# Designing an antibody Fv against archaeal ribosomal protein uL24

Target, large ribosomal subunit protein uL24 from Archaea: MNTVISAQPRKQRNFRRNAPLHKRQKMMGCLLSKELRNEYNRRTIPVRKKDIVKVMRGEFKDKIGEVLRVDPDKYKIYVDQVTSAKADGTKVESAIDPSNVMVTNLFLEDEKRRKVLGRKISATEDE

Starting Fv, numbered sequentially along each chain: VH: QVQLQQSGPELVRPGVSVKISCKGSGYTFRKYPMHWVKQSHAESLEWIGVIYPRIGFTNYNQKFKDKATMTVDISSSTAYLELARLTSEDSAIYYCARESYFGGSFDYWGQGTLVTVSS VL: DIVMTQTPKFLLVSAGDKVTITCKASQSVEDYLTWYQQKPGQSPKLLIYYADKRHTGVPDRFTGSGYGTDFTFTISTVQAEDLAVYFCQQFDSSPYTFGGGTKVEIK

In silico complex, binder last:
Amino acid sequence: MNTVISAQPRKQRNFRRNAPLHKRQKMMGCLLSKELRNEYNRRTIPVRKKDIVKVMRGEFKDKIGEVLRVDPDKYKIYVDQVTSAKADGTKVESAIDPSNVMVTNLFLEDEKRRKVLGRKISATEDE
Amino acid sequence: QVQLQQSGPELVRPGVSVKISCKGSGYTFRKYPMHWVKQSHAESLEWIGVIYPRIGFTNYNQKFKDKATMTVDISSSTAYLELARLTSEDSAIYYCARESYFGGSFDYWGQGTLVTVSS
Amino acid sequence: DIVMTQTPKFLLVSAGDKVTITCKASQSVEDYLTWYQQKPGQSPKLLIYYADKRHTGVPDRFTGSGYGTDFTFTISTVQAEDLAVYFCQQFDSSPYTFGGGTKVEIK
Repeated sequence: MNTVISAQPRKQRNFRRNAPLHKRQKMMGCLLSKELRNEYNRRTIPVRKKDIVKVMRGEFKDKIGEVLRVDPDKYKIYVDQVTSAKADGTKVESAIDPSNVMVTNLFLEDEKRRKVLGRKISATEDE
Repeated sequence: QVQLQQSGPELVRPGVSVKISCKGSGYTFRKYPMHWVKQSHAESLEWIGVIYPRIGFTNYNQKFKDKATMTVDISSSTAYLELARLTSEDSAIYYCARESYFGGSFDYWGQGTLVTVSS
Repeated sequence: DIVMTQTPKFLLVSAGDKVTITCKASQSVEDYLTWYQQKPGQSPKLLIYYADKRHTGVPDRFTGSGYGTDFTFTISTVQAEDLAVYFCQQFDSSPYTFGGGTKVEIK
């Protein structure tokens, strides 16, 4: 009986490693600004490179910048002009938790993202 | 229809400042970032920076951060570029350009404002 | 800064010829690349965005391709009205930078 439970430990370990990735990607959601919430009828969206975000809390509160990259494995984003200085004066990109930022402008060149945001917004694309 | 109308040509002396306007019409001004571009010669375009009217956020090309100041007036749908301490190297055509709905590309441009700095 | 190297600088062609312009970025810009046309005395006009997508109303003789560092812009059958300077521009990272331009003349 116990040997049957251990018969496939590698498959069980591999399956569990994959499950945390789906949960990590889900946690990349960022709050939309009030104007964007009203425009798109949603509260959050997974943040993407080139979105403009405002830091809402922490050391960099009220800083605004462009998302340079997204790391879903570490639940971090990196924002242009949001940096810290090392003791030698070198500026270092500061990793920011997506839960601490608000998206103020969306980068919409991704057609899949546009469809998620506004299935009724085809006329807006024709502006 | 979308239109960006810039202020007229400027002839100025060295050392003074000039403020160029760019009035947007035919679209929701606060939704679209506004870029500024300098053209010194027919084959020389330089990005000055971008302003996000909704939040007033600016991002400058470092080359221009001590030269240029971008502002907006949402109520009049107008963007401004102020150029300080002008020299002959600032003589150029300056364009405003709207970032496209999808982002990244400039789908509408103003007619350009010629700035001439007399020597 | 990402340097955009655009070649050739000048082309003199006959109507009906194929025009090929290349743009090379000093580092990858993925497909964050735009092509503009500027006719004499006019503002730049958007032709191609996101490396290979034609803007609304742009004739299908204008095409773009590429990814990463190497980009190509083509006019399949050039017409007299295509006399202009053509520019590439990257928008992957600030400062956004332009190529040096390609002047196309029709003989």

All structures here are computed, and each change in binding reflects how a prediction model rates the interface, not a measurement.

## 1. VH F57M/N59Y

What happens when F57M/N59Y alters CDR-H2? Computed binding goes down sharply, so the starting design stays the reference. There, VH Phe57 lies against the target's Ile64, Gly65 and Gln81, and VH Asn59 hydrogen-bonds to Gln81. The mutant cannot be placed reliably. Losing a flat ring or crowding a polar site could each be responsible.

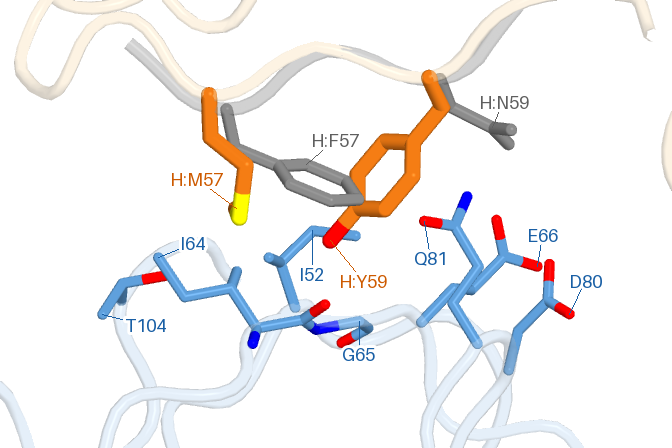
VH F57M/N59Y overlaid on the reference pose, with old side chains gray, new ones orange, and target residues including Ile64, Gly65 and Gln81 blue. In every panel, a dashed line is a polar contact in that particular model; the text counts only contacts that most of the models share.

## 2. VL F91D

Can CDR-L3 take an aspartate, through F91D? The predicted effect is strongly negative. VL Phe91 rests against target Lys50 and Phe107, and its backbone hydrogen-bonds to Lys50. With aspartate, no dependable complex emerges. Despite the nearby lysine, a small charged group probably cannot replace the ring's nonpolar surface.

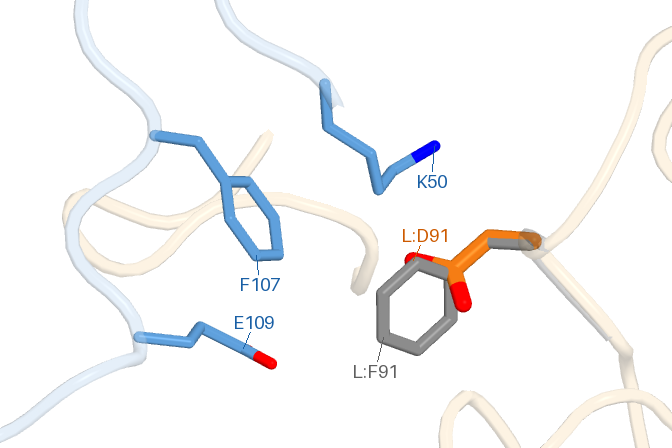
VL F91D overlaid on the reference pose, with target Lys50, Phe107 and Glu109.

## 3. VH G104N

What does G104N do in CDR-H3? Computed binding is essentially unchanged, and the mutation is not kept. VH Gly104 only grazes target Phe107, whereas asparagine settles against it. Meanwhile, VL Phe91 loses its packing with target Lys50, so gain and loss may cancel.

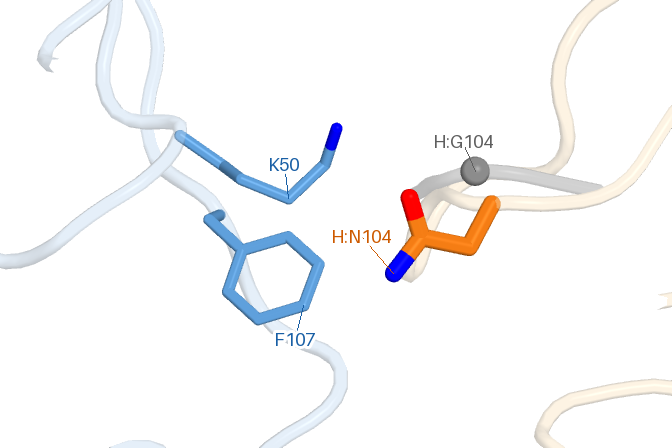
VH G104N beside target Lys50 and Phe107.

## 4. VL S94G

How does S94G in CDR-L3 fare? Computed binding falls steeply. VL Ser94 merely brushes target Asp80, yet the glycine variant has no trustworthy docking position. That contact hardly explains the loss, though glycine may loosen the loop.

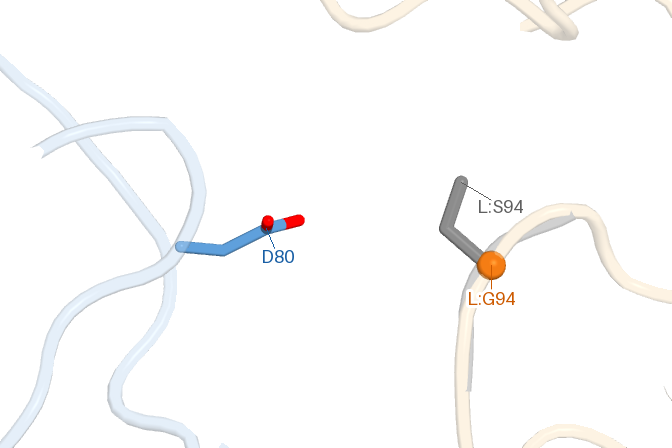
VL S94G overlaid on the reference pose, near target Asp80.

## 5. VH I55N/F57V and VL F91Q/Y96P

What if CDR-H2 and CDR-L3 change together, with VH I55N/F57V and VL F91Q/Y96P? The predicted effect is heavily negative, and the binding mode becomes uncertain. In the reference, VH Ile55 covers target Ile64 and Thr104, and VL Tyr96 hydrogen-bonds to target Glu66. Both are replaced, along with the rings at VH 57 and VL 91. Much nonpolar surface disappears, but no single mutation can be blamed.

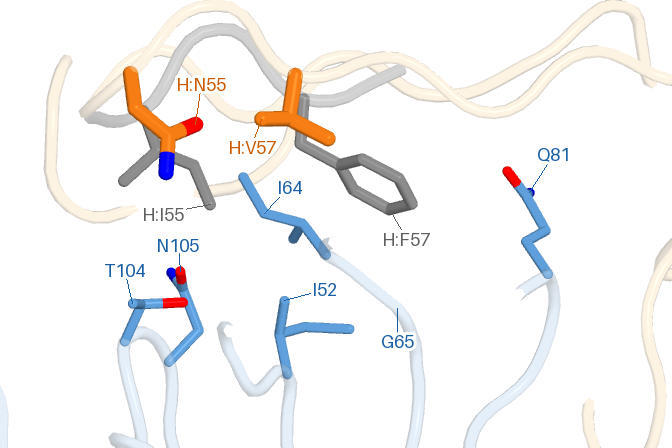
VH I55N/F57V overlaid on the reference pose, with target Ile52, Ile64, Gly65 and Thr104.

## 6. VH R30Y/R54K/F57H and VL D92G

Where does VH R30Y/R54K/F57H with VL D92G lead? Computed binding goes far down, leaving no credible arrangement to inspect. In the reference, VH Arg30 in CDR-H1 and VH Arg54 in CDR-H2 form salt bridges with Glu35 on a target helix, while VL Asp92 in CDR-L3 pairs with target Lys49. Removing charged partners and making the VH 57 ring more polar may both contribute.

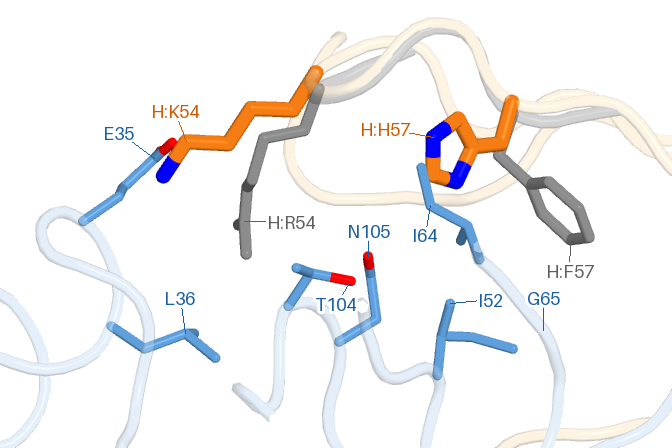
VH R54K/F57H overlaid on the reference pose, with target Glu35, Ile64 and Thr104.

## 7. VH Y32W/F57I

Does Y32W/F57I, spanning CDR-H1 and CDR-H2, suit the target? The predicted effect is severely negative, with no reliable placement. VH Tyr32 has no persistent target contact, though tryptophan could disturb its loop. Isoleucine keeps VH 57 hydrophobic but may fit over target Gly65 less well than a flat ring.

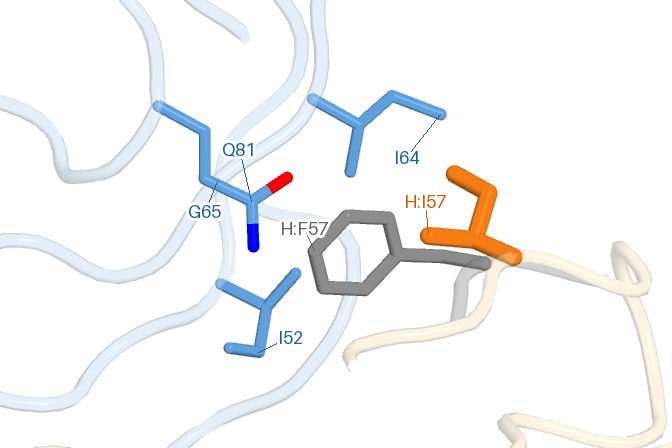
VH F57I overlaid on the reference pose, with target Ile64, Gly65 and Gln81.

## 8. VH K31I and VL F91Y

What comes of pairing VH K31I in CDR-H1 with VL F91Y in CDR-L3? Computed binding goes up, and this design becomes the reference. VL Tyr91 retains the contacts with target Lys50 and Phe107 and now also touches and hydrogen-bonds to Glu109. VH Ile31 gives up the lysine's salt bridge to target Glu39. VH Tyr101 hydrogen-bonds to that glutamate instead, while leaving target Glu125. The added hydroxyl is a plausible source of the gain, but neither mutation is tested alone.

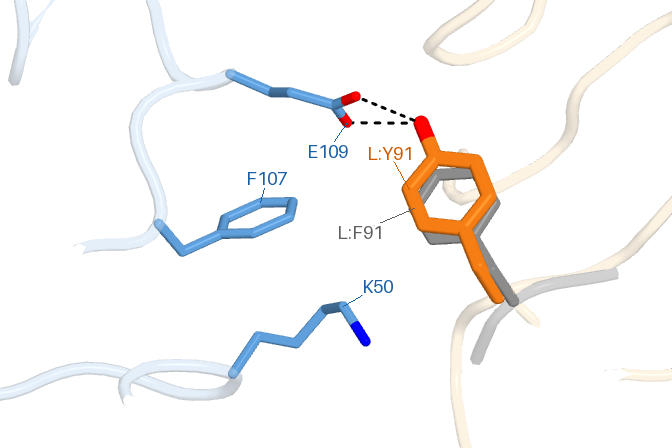
VL F91Y with target Lys50, Phe107 and Glu109.

## 9. VH I55N

What does I55N in CDR-H2 do by itself? Computed binding drops a long way, and the model cannot settle on a complex. VH Ile55 sits against Thr104 on a target strand. Asparagine is similar in size but polar, which suggests that this spot needs a hydrophobic side chain.

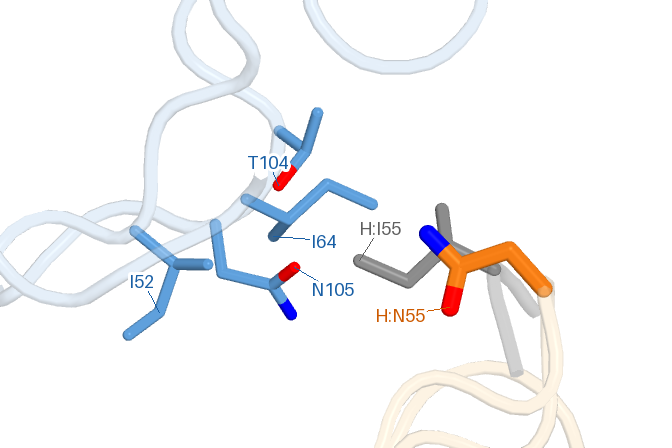
VH I55N overlaid on the reference pose, with target Ile52, Ile64 and Thr104.

## 10. VH F102Y

How does CDR-H3 respond to F102Y? The predicted effect is positive, giving a new reference. Like phenylalanine, VH Tyr102 lies against target Leu108, Glu109 and Arg114. Its backbone hydrogen bond to Leu108 persists, while that to Glu109 goes. Elsewhere, VH Tyr101 regains target Glu125, VL Tyr49 meets Glu109, and VL Tyr50 meets Phe107. The hydroxyl shows no bond of its own, so the benefit may come from better seating of neighboring residues.

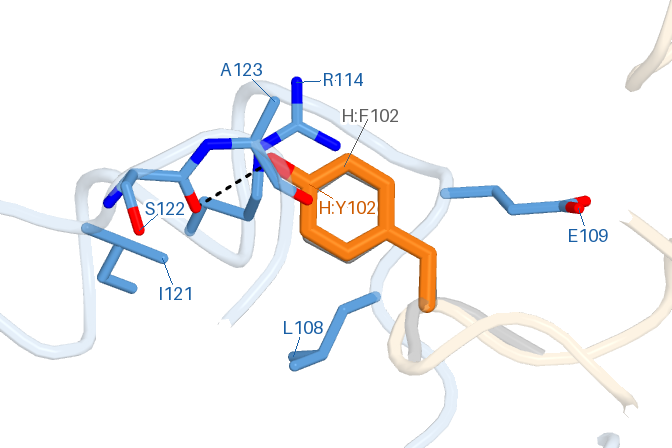
VH F102Y with target Leu108, Glu109 and Arg114, the old binder overlaid on the new pose.

## 11. VH Y27D/R54K/T58V and VL E30D

What follows from VH Y27D/R54K/T58V with VL E30D? Computed binding goes down. In CDR-L1, VL Asp30 preserves the salt bridge to target Lys49. VH 27 stays clear of the target, and VH 58 still only skims its Gln81. VH Lys54 keeps the bridge to target Glu35, but lacks arginine's packing there and its hydrogen bond to the Thr104 backbone. VH Tyr101 also loses target Glu125. Arginine's broad, multi-donor tip may matter, though this design cannot isolate it.

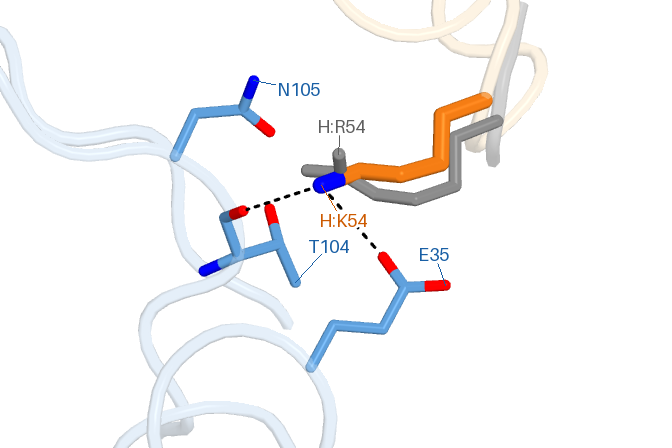
VH R54K with target Glu35, Thr104 and Asn105.

## 12. VH Y32L

What is the effect of Y32L in CDR-H1? It is predicted to be strongly negative. In the current reference, VH Tyr32 lightly touches target Glu125 and Asp126, whereas leucine makes no lasting contact. The Fv shifts, parting VH Phe57 from target Gly65 and VH Tyr101 from Glu125. This tyrosine may mainly support the surrounding loops.

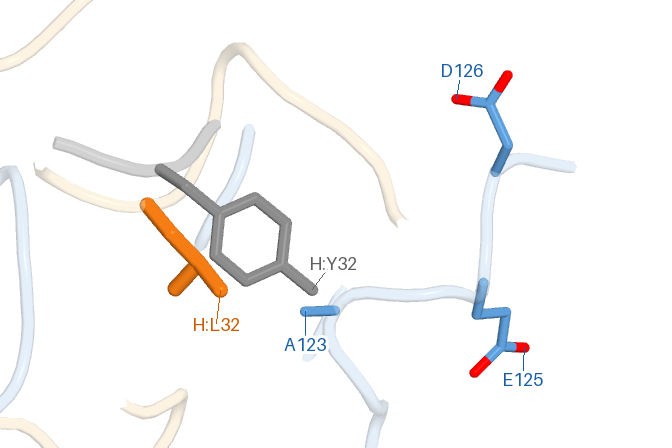
VH Y32L near target Ala123, Glu125 and Asp126.

## 13. VH Y52R

Can arginine serve in CDR-H2, through Y52R? Computed binding declines. VH Tyr52 spans Ile52 and Asn105 on the target's strands, but arginine holds only the isoleucine and forms no salt bridge. VH Tyr101 again loses target Glu125. A ring seems to cover this surface better than a flexible, charged chain.

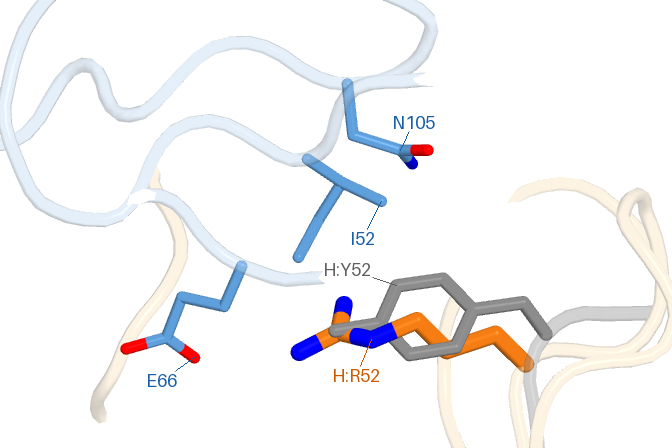
VH Y52R with target Ile52, Glu66 and Asn105.

## 14. VH I55V/F57Y/Y101E and VL Y96K

How does VH I55V/F57Y/Y101E with VL Y96K turn out? Computed binding goes up, and all four mutations enter the reference. VH Tyr57 keeps the old ring's contacts, extends to target Ile52 and Asp80, and hydrogen-bonds to Asp80. VH Asn59 switches its hydrogen bond from target Gln81 to Asp80. VH Val55 touches target Ile64 and Thr104, where isoleucine in the preceding reference reaches only Ile64. The VH Ser105 backbone gains a bond to target Glu109, and VL Tyr91 regains packing with Lys50.

The other mutations look costly. In CDR-H3, VH Glu101 gives up tyrosine's hydrogen bonds to target Glu39 and Tyr40 and its close fit with Leu108 and Glu125. VL Lys96 loses the bond to target Glu66 and sits near the like-charged Lys50. The CDR-H2 gains may outweigh these losses, but the contributions cannot be separated.

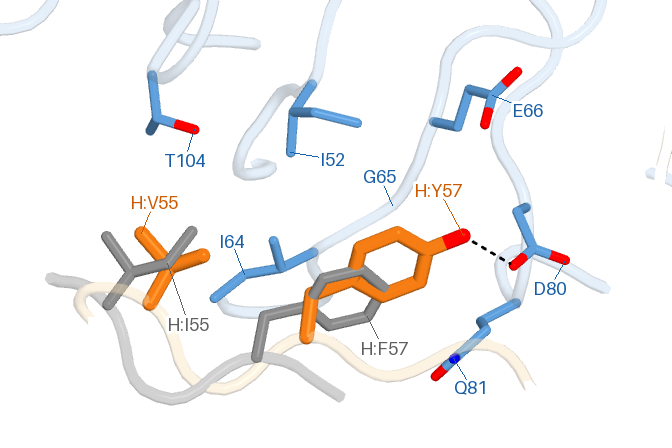
VH I55V/F57Y with target Ile52, Ile64, Gly65, Asp80, Gln81 and Thr104.

## 15. VL Y50E/K96W

What does Y50E/K96W bring to CDR-L2 and CDR-L3? The predicted effect is large and negative. VL Tyr50 lies along target Phe107, Glu109 and Asp110, while glutamate keeps only Glu109, a like charge. VL Trp96 removes the repulsion with target Lys50 but scarcely reaches it. VH Tyr102 gains a backbone bond to target Glu109, yet VH Ser105 loses its bonds there and VH Asn59 releases Asp80. Placing an acid against an acidic loop is the likelier problem.

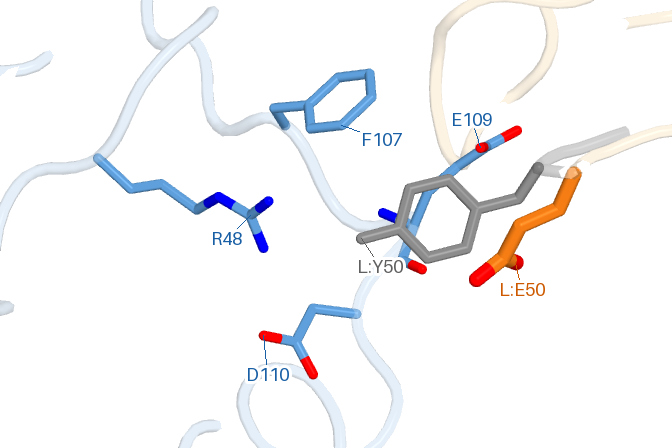
VL Y50E with target Phe107, Glu109 and Asp110.

## 16. VH Y57K/Y102L

What happens with Y57K/Y102L in CDR-H2 and CDR-H3? Computed binding goes down steeply. VH Lys57 retains only target Ile64 from the tyrosine's broad footprint. VH Leu102 makes backbone bonds to target Leu108 and Glu109 but misses Arg114. The Fv moves, adding a VL Asp92 backbone bond to target Lys50 while separating VH Tyr52 from Asn105 and VH Ser105 from Glu109. The new backbone bonds apparently cannot compensate for the lost rings.

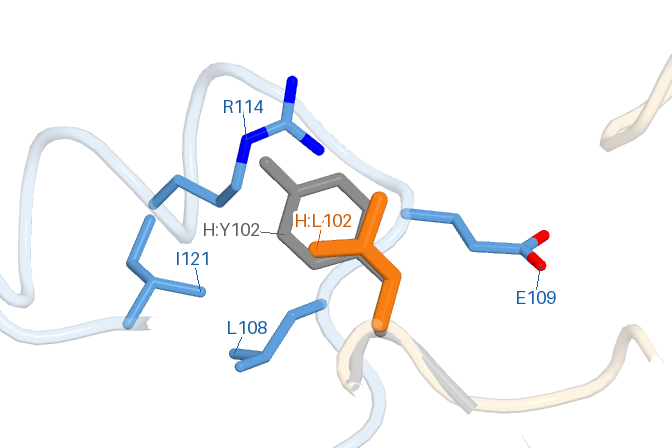
VH Y102L with target Leu108, Glu109 and Arg114, the old binder overlaid on the new pose.

## 17. VH S100N/E101N and VL Y49K/Y91H

What results from VH S100N/E101N with VL Y49K/Y91H? The predicted effect is negative. The CDR-H3 asparagines make little or no contact. In the framework, VL Lys49 loses tyrosine's contact with target Glu109 despite its complementary charge. VL His91 preserves the hydrogen bonds to target Lys50 and Glu109 but no longer presses against Lys50 or Phe107. VH Tyr102 and VL Asp92 gain backbone bonds, while VH Ser105 releases target Glu109 and VL Glu30 releases target Lys49. Reduced aromatic coverage may be part of the cost.

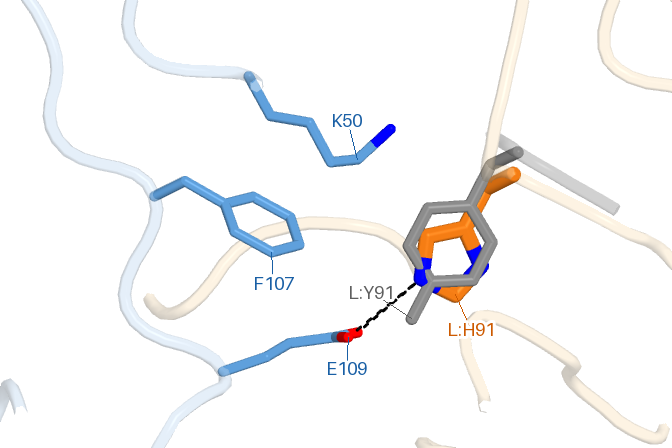
VL Y91H with target Lys50, Phe107 and Glu109.

## What this target wants

Design 14 is the best overall, with a confidently modelled interface and computed binding far above the start. It carries VH K31I/I55V/F57Y/Y101E/F102Y and VL F91Y/Y96K.

Its sequence: VH: QVQLQQSGPELVRPGVSVKISCKGSGYTFRIYPMHWVKQSHAESLEWIGVIYPRVGYTNYNQKFKDKATMTVDISSSTAYLELARLTSEDSAIYYCARESEYGGSFDYWGQGTLVTVSS VL: DIVMTQTPKFLLVSAGDKVTITCKASQSVEDYLTWYQQKPGQSPKLLIYYADKRHTGVPDRFTGSGYGTDFTFTISTVQAEDLAVYFCQQYDSSPKTFGGGTKVEIK

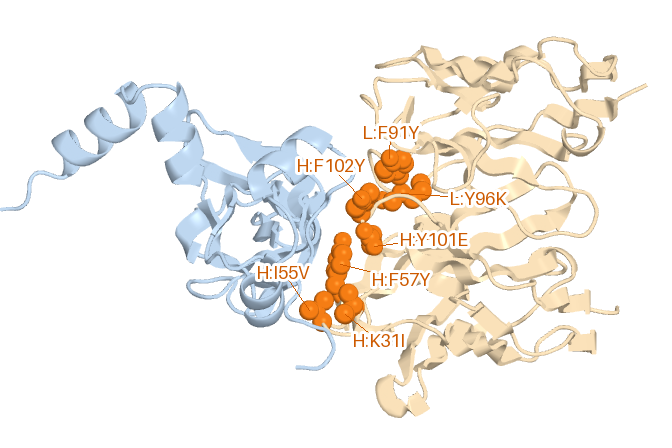
The final complex, with the target pale blue, the Fv pale orange, and side chains that differ from the start as orange spheres.

The predictions favor aromatic coverage of two target regions. Over the strands bearing Ile52, Ile64 and Thr104, they favor tyrosine at VH 52 and VH 57, with valine or isoleucine at VH 55. Along the loop from Phe107 to Asp110, they favor tyrosine at VH 102 and at VL 49, 50 and 91. Tyrosine seems especially apt at VH 57 and VL 91, where it keeps a ring's packing and adds a hydrogen bond to a target acid. Only F102Y, however, improves computed binding as a lone mutation.

Around these regions, the best model pairs VH Arg30 and Arg54 with target Glu35, and VL Glu30 and Asp92 with target Lys49. VH Asn59 and Ser105 hydrogen-bond to target Asp80 and Glu109, respectively, and VL Tyr32 covers target Lys49, Lys50 and Phe107.

The predictions argue against replacing the central rings with smaller or charged side chains, putting asparagine at VH 55, or adding an acid beside target Glu109. They also favor keeping VH Tyr32 and VL Ser94, which matter more than their sparse contacts suggest.